# Nanobody variants against a Vibrio cholerae decarboxylase

The target was the probable phenolic acid decarboxylase of Vibrio cholerae serotype O1.

Target sequence: MRFERNDLSGFLGKSFIYNYDQGWRYELYVKNATTIDYRVHSGIVGGRWVKDQTVHISRVGAAIYRVSWAEPTGTSVALTLNLEDYVVHGAIYFPRWIVDEPEKIACYQNDHLPLMEAYRDAGPIYPTHVIDSFATLIYMRDCGLNNEQVINCPPSELAEDYPFCLADKNLLPA

Starting nanobody, numbered sequentially along the chain: EVQLLESGGGEVQPGGSLRLSCAASGFTFSKYAMSWYRQAPGKQREWVSVILRTGYTEYAESVKGRFTISRDNAKNTLYLQMSSLRAEDTAVYYCVRSEGGIITIRDGNNLYWGQGTLVTVKP

Folding the sequences together gives this model.
Amino acid sequence: MRFERNDLSGFLGKSFIYNYDQGWRYELYVKNATTIDYRVHSGIVGGRWVKDQTVHISRVGAAIYRVSWAEPTGTSVALTLNLEDYVVHGAIYFPRWIVDEPEKIACYQNDHLPLMEAYRDAGPIYPTHVIDSFATLIYMRDCGLNNEQVINCPPSELAEDYPFCLADKNLLPA
Amino acid sequence: EVQLLESGGGEVQPGGSLRLSCAASGFTFSKYAMSWYRQAPGKQREWVSVILRTGYTEYAESVKGRFTISRDNAKNTLYLQMSSLRAEDTAVYYCVRSEGGIITIRDGNNLYWGQGTLVTVKP
């Protein structure tokens, strides 16, 4: 049976946690049809979190969604999420300056946008570093659209057992 | 109806071992993520371990290396092998089923909890 490509209702408003095969943990909140928030728990740019990133979202299978974007840093990202088989694939193209000094973007990007753009413009961009890796989807939560409470702090402020603490009924939002 | 029955709790000395079991019925066991949570006296429930439909496992830092989660899909049973037990492991342990093959939280809080089994580690 065919799926309706314009029906994103199975994806929008959801929060996801996924672990790359390298052991890196990422968090994605699909805030609306054009915007994500995200938080990097560990990896090359661990500690980074971002709100209001403009994205393109496509439904490419009944339970398969693609999200892609370009960042003020010069990084380009494409994610494919298979919600039936719990698989994520990430393609991340880092400019060289980020690989050389990843701490420069391991922050709340939104407070530093002109600085991110200045670093991007100064470079070096090449040679880029490409992450092309699978991840396991481990957690999903229906958070609703435009929910500013889902990602509102750096990963360092989260409880040690996040996100699993959110499964306890006493810890879930009303 | 979904039923989760924990067993295997009891009293144990520090450094001892216990194996918890959770008998599952009323659903296709192999399709769901299963977890252990625990609640010590006077404390909030805390996550202990998860095993996903895919076989992926993860552990709370406080139990990593001492506890092992496993499942036997032919017997519809979830296990928690606990070793090197400490006084701080004293708690009621709960078997928990998610709504799907990973931990999934939907509107209305759709996790299914067993009644729990008490583990007491004597000082």

All structures and binding outcomes here were computed, not measured.

## CDR3 and binder position 58

In trial 1, the Ser98Gly/Asp107Pro variant's predicted grip on the target was about as tight as before. Binder position 98 made no lasting contact with either side chain. Pro107 rested against target Asp142, which the aspartate had only grazed, and binder Arg53 gained contacts with target Glu84, Asp85 and Tyr86. These additions brought no clear benefit, so the starting design remained the parent sequence.

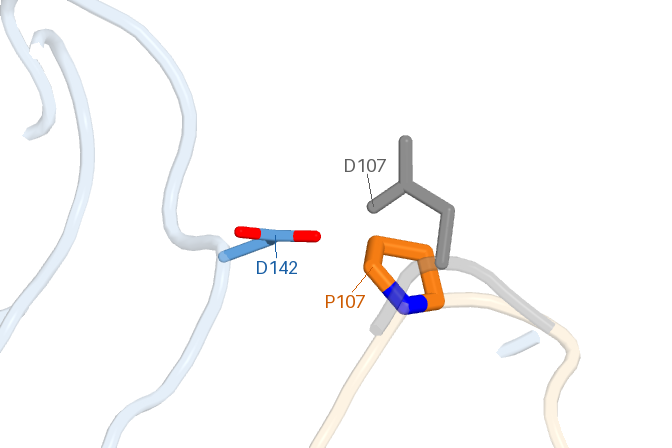
Asp107Pro beside target Asp142, with the old side chain gray, the new one orange and the target blue. The close-ups each come from a single predicted structure, whose polar contacts are dashed; the text counts only contacts that most of the models share.

Once Glu58Tyr/Arg106Lys was introduced in trial 2, the nanobody was predicted to bind far more loosely. Binder Glu58 had formed a salt bridge with target Arg25 and leaned on Phe164, while binder Arg106 had touched target Asp142. The variant could not be placed reliably. Losing the negative charge opposite Arg25 was a plausible cause, though neither substitution was tested alone.

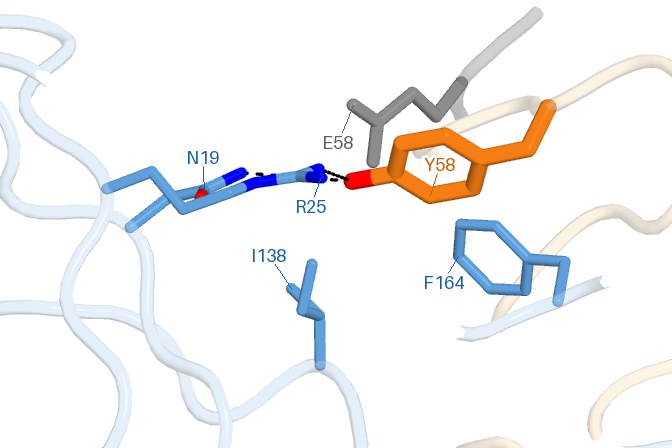
Glu58Tyr with target Asn19, Arg25, Ile138 and Phe164.

With Thr104Ile/Asn110Asp in place in trial 3, the modelled nanobody plausibly bound better. Binder Thr104 had only brushed target Met140, whereas isoleucine packed against it, a suitable hydrophobic pairing. Binder position 110 had no steady contact before or after. The pose also shifted, bringing binder Tyr37 and Trp113 onto target Leu166 and binder Arg53 onto target Tyr86. Neither substitution could take sole credit, and both entered the parent sequence.

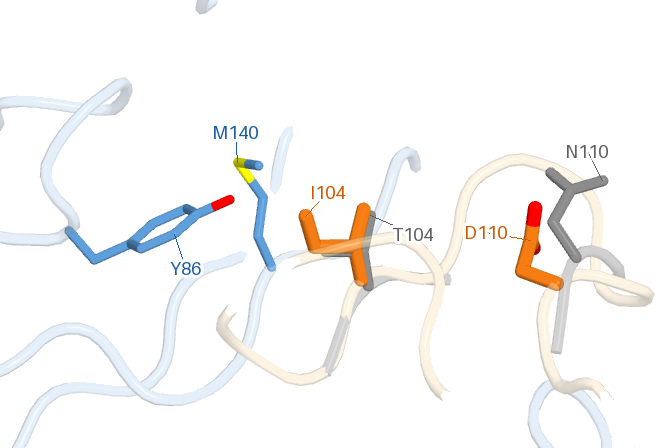
Thr104Ile/Asn110Asp with target Tyr86 and Met140.

In a word, the prediction for Ile103Leu/Ile105Val/Asn109Asp in trial 4 was worse. Leu103 preserved the isoleucine's contacts, and binder position 109 still had no steady partner. The shorter Val105 lost packing against target Tyr139 and the backbone hydrogen bond to Asp142, suggesting that CDR3's pairing with this target strand had frayed. Binder framework contacts also moved from target Leu166 to residues further along the chain.

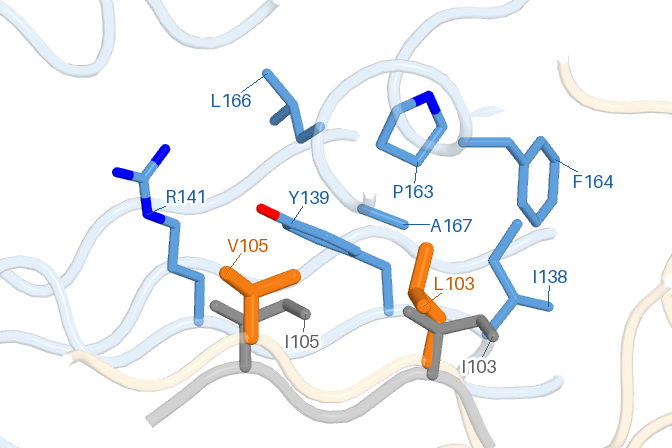
Ile103Leu/Ile105Val with target Ile138, Tyr139, Arg141 and Phe164.

The Glu58Asp/Gly108His variant of trial 5 had a far looser predicted grip. Asp58 kept the salt bridge to target Arg25 but, being shorter, no longer reached Phe164, and binder Tyr37 and Val50 lost their hold on that residue too. His108 met target Asn170 and Leu171, where glycine had skimmed Leu172. Charge alone may have been insufficient at position 58, or the bulkier histidine may have disturbed CDR3.

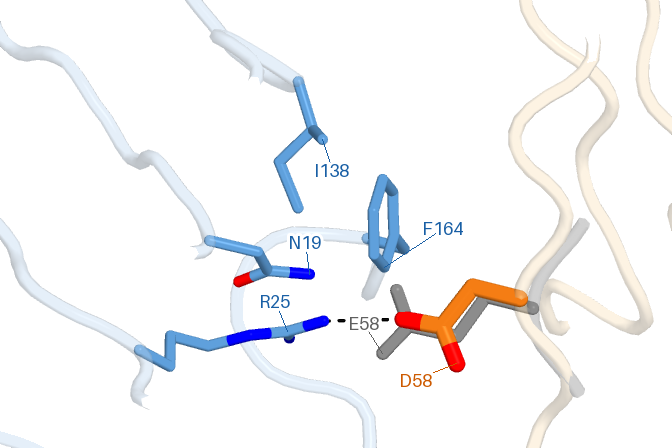
Glu58Asp with target Asn19, Arg25, Ile138 and Phe164.

## The CDR3 strand and neighbouring CDR2

Once trial 6 introduced Ile102Leu/Ile103Met/Ile105Tyr, the nanobody was expected to bind more loosely. Leu102 traded target Tyr139 for Met140. Met103 lost its backbone hydrogen bond to target Met140, and Tyr105 lost those to Met140 and Asp142. The new side chains still found surfaces to lie against, but this apparently could not make up for the weakened strand pairing.

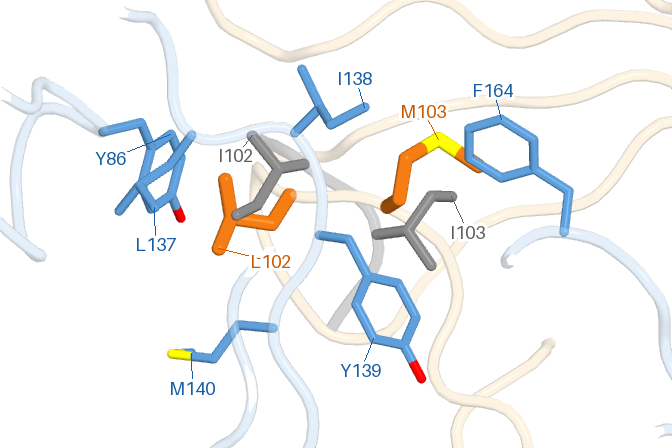
Ile102Leu/Ile103Met with target Tyr86, Leu137 through Met140, and Phe164.

With Arg53Ser/Ile104Tyr/Ile105Phe in trial 7, modelled binding was plausibly better. Ser53 made only glancing contact with target Tyr86, on which the arginine had rested. Tyr104 stayed against target Met140 and added hydrogen bonds to Lys14 and Asp142, which an isoleucine side chain cannot form. Phe105 preserved the packing and backbone bonds at its position. This trial could not separate their effects, and all three joined the parent sequence.

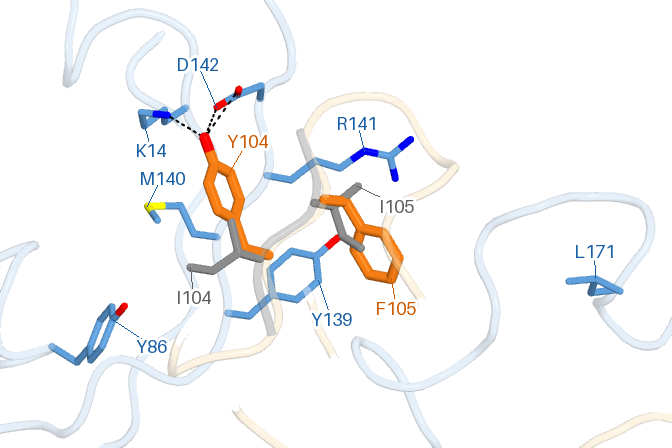
Ile104Tyr/Ile105Phe with target Lys14, Tyr139, Met140, Arg141 and Asp142.

The computed verdict on Leu52Phe/Ile103Gly in trial 8 was far worse, and no dependable pose emerged. Binder Leu52 had lain against target Ile138. Binder Ile103 had paired with the backbone of target Ile138 and Met140 while its side chain met Tyr139 and Phe164. Glycine would remove that packing and make the strand more flexible, and the larger phenylalanine may have crowded Ile138.

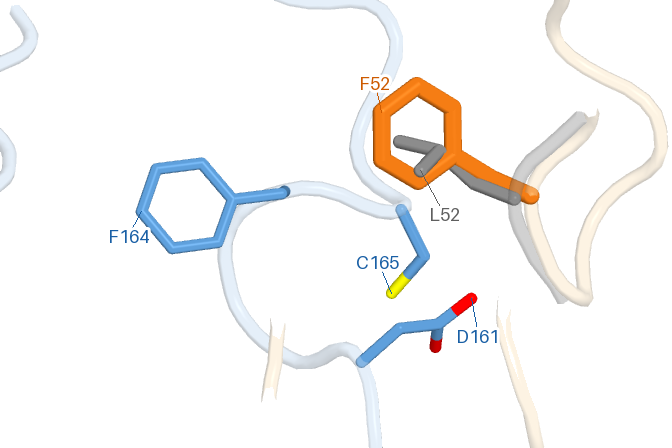
Leu52Phe with target Asp161, Phe164 and Cys165, the old binder laid onto the new pose.

In trial 9, the predicted grip of Glu58Arg/Arg106His was far looser. The binding position was too uncertain to assign contacts. Arginine put a positive charge where binder Glu58 had paired with target Arg25, so repulsion was a reasonable inference. Replacing binder Arg106, which had sat against target Asp142, could also have contributed.

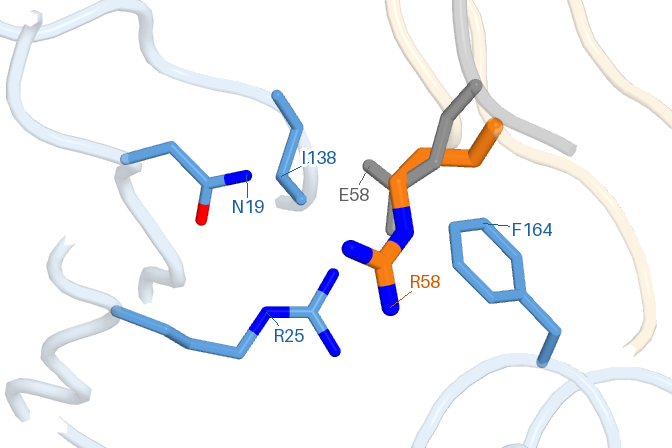
Glu58Arg with target Asn19, Arg25, Ile138 and Phe164.

Once Ile103Gly/Tyr104Trp was made in trial 10, the nanobody was predicted to bind far more loosely, without a trustworthy pose. Tryptophan lacked the hydroxyl of binder Tyr104, which had hydrogen-bonded to target Lys14 and Asp142. Glycine again removed the side chain that met target Tyr139 and Phe164. Its presence in trial 8 as well made it the likelier cause, although it was never tested alone.

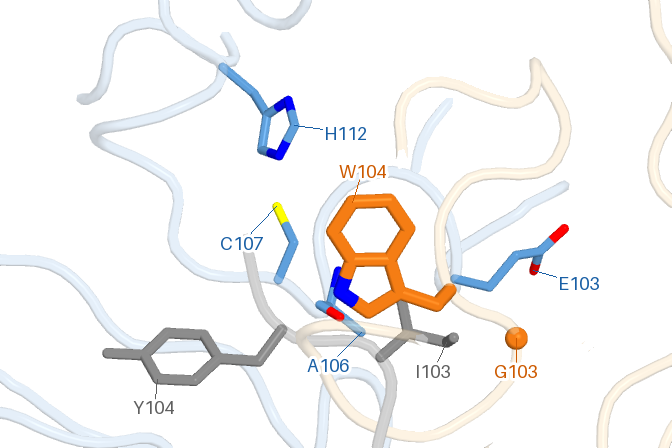
Ile103Gly/Tyr104Trp with target Glu103, Ala106, Cys107 and His112, the old binder laid onto the new pose.

## Around target Met140 and Tyr86

With Tyr104His/Phe105Tyr in place in trial 11, the modelled nanobody plausibly bound worse. His104 retained the contacts with target Met140 and Asp142 but lost the hydrogen bond to Lys14. Tyr105 kept its backbone bonds yet left target Tyr139 and touched Lys169 and Leu172. Binder Ile103 also lost its backbone bond to target Ile138. As in trial 6, tyrosine at 105 accompanied poorer strand pairing, perhaps because its hydroxyl fitted badly there.

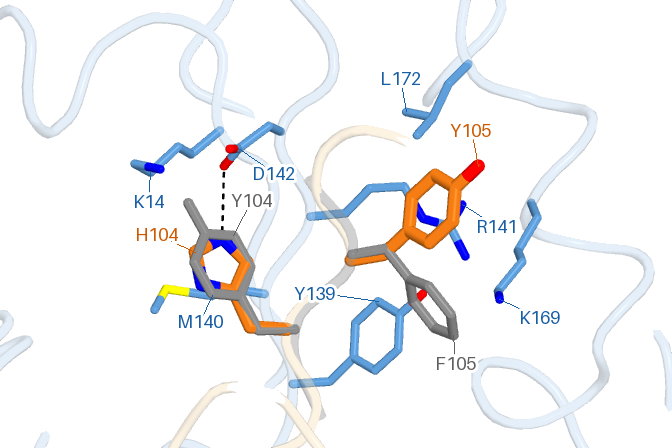
Tyr104His/Phe105Tyr with target Lys14, Tyr139 through Asp142, Lys169 and Leu172.

In a word, the prediction for Lys31Thr/Tyr104Ile/Phe105Ile in trial 12 was neutral. Binder position 31, in CDR1, had no steady contact in either form. Ile104 gave up the tyrosine's hydrogen bonds but stayed on target Met140, while Ile105 kept the phenylalanine's contacts and added target Ala167. The lost bonds therefore seemed dispensable, or were offset by new contacts from binder Tyr37 and Arg45 to target Leu171. The parent sequence was unchanged.

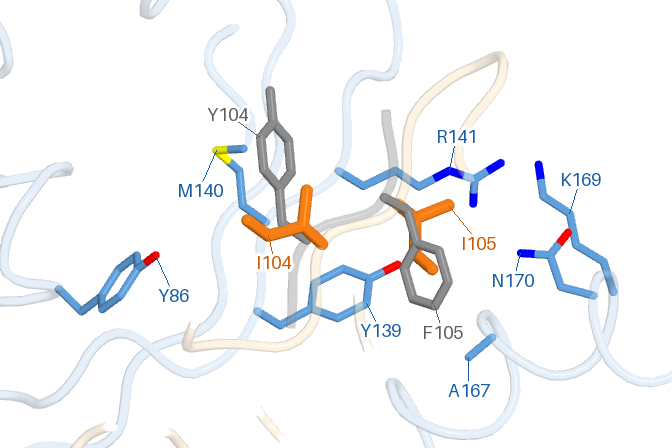
Tyr104Ile/Phe105Ile with target Tyr139, Met140, Arg141 and Ala167.

The Gly101Tyr/Arg106Lys variant of trial 13 had a far looser computed grip. The backbone of binder Gly101 had hydrogen-bonded to target Tyr86, and tyrosine replaced that bond with packing. Lys106 scarcely reached target Asp142, against which arginine had lain. Glycine may have allowed a backbone shape that tyrosine could not adopt, but the lysine, also present in trial 2, could equally have been responsible.

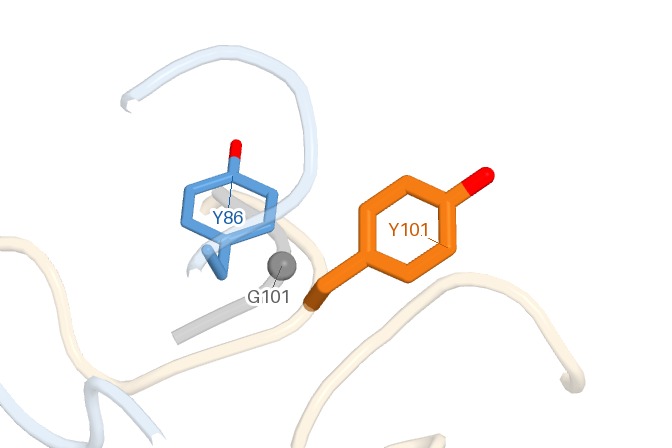
Gly101Tyr beside target Tyr86.

Once Tyr104Ile/Phe105Ile was introduced in trial 14, the nanobody was predicted to bind more tightly, and this became the parent sequence. Ile104 held only target Met140, losing the bonds to Lys14 and Asp142. Ile105 maintained the strand pairing and the packing against target Tyr139 and Arg141. The contacts explained neither the gain nor the difference from trial 12, which also carried Lys31Thr. Isoleucine's preference for strands may have helped. This variant differed from that of trial 3 only by Arg53Ser, so its higher standing favored serine there.

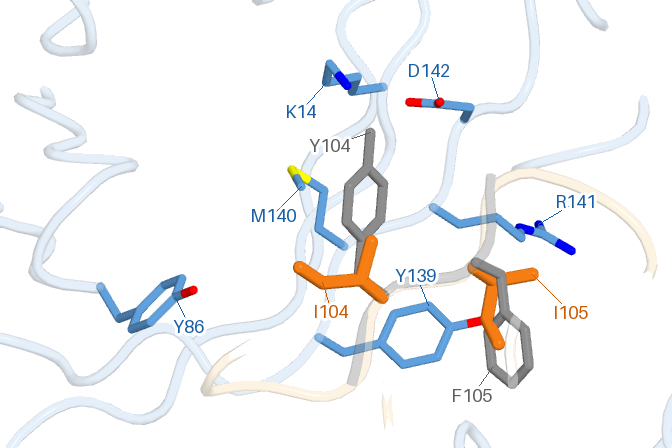
Tyr104Ile/Phe105Ile with target Lys14, Tyr86 and Tyr139 through Asp142.

With Ser53Arg/Thr57Ile/Asp110Asn in trial 15, modelled binding was plausibly worse. Arg53 settled against target Tyr86, which serine had only grazed, and hydrogen-bonded to the backbone of Glu84. Binder positions 57 and 110 still lacked steady partners, but binder Tyr37 and Trp113 came off target Leu166, as in trial 4. That loss may have outweighed the arginine's added contacts.

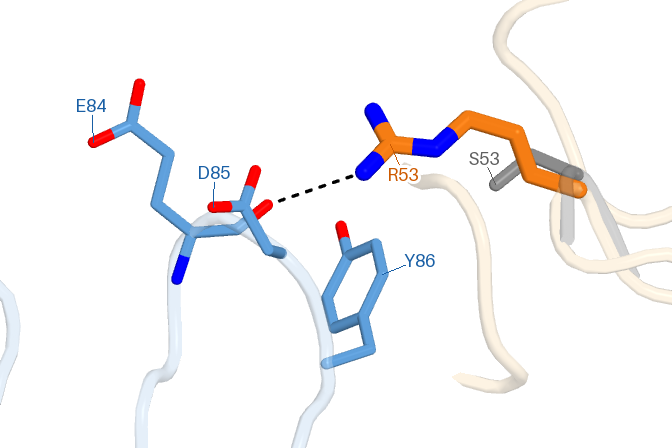
Ser53Arg with target Glu84, Asp85 and Tyr86.

## The whole interface

The best design came from trial 14 and carried Arg53Ser/Thr104Ile/Asn110Asp relative to the start. It was predicted to bind far better than the start, with a confidently modelled interface.

Final sequence: EVQLLESGGGEVQPGGSLRLSCAASGFTFSKYAMSWYRQAPGKQREWVSVILSTGYTEYAESVKGRFTISRDNAKNTLYLQMSSLRAEDTAVYYCVRSEGGIIIIRDGNDLYWGQGTLVTVKP

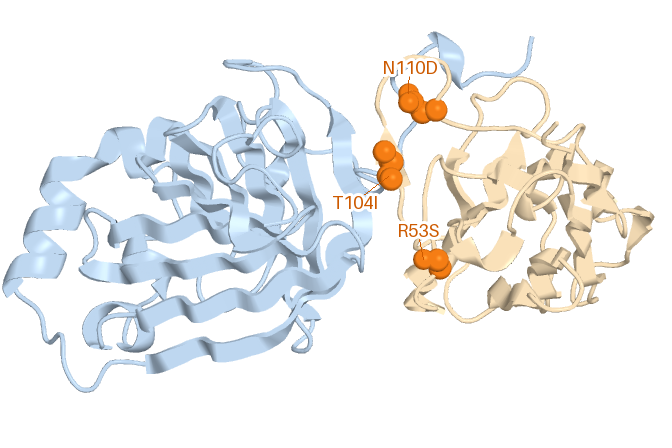
The final complex, with the target pale blue, the binder pale orange and side chains that differ from the start as orange spheres.

The predictions favored a CDR3 that paired backbone to backbone with target Ile138, Met140 and Asp142 through binder positions 103 and 105. Isoleucines throughout 102 to 105 did best, covering target Tyr86 and Leu137 through Arg141, although Tyr104 with Phe105 was also accommodated. Binder Gly101 and Arg106 flanked this stretch and appeared worth keeping.

Outside CDR3, the favored design used Glu58, acidic enough to pair with target Arg25 and long enough to reach Phe164. Binder Trp47 and Val50 supplied hydrophobic surface for target Phe164, and aromatic Tyr37 and Trp113 did so for target Leu166. Binder Leu52 and Tyr56 covered target Ile138, with Tyr56 also hydrogen-bonding to target Asn19. A small serine was preferred to arginine at binder position 53.

The predictions disfavored binders that replaced Glu58, Gly101, Ile103 or Arg106, or placed valine or tyrosine at 105, though each of these came with other substitutions. Added contacts at the edges did not rescue variants that lost strand pairing or their hold on target Phe164 and Leu166.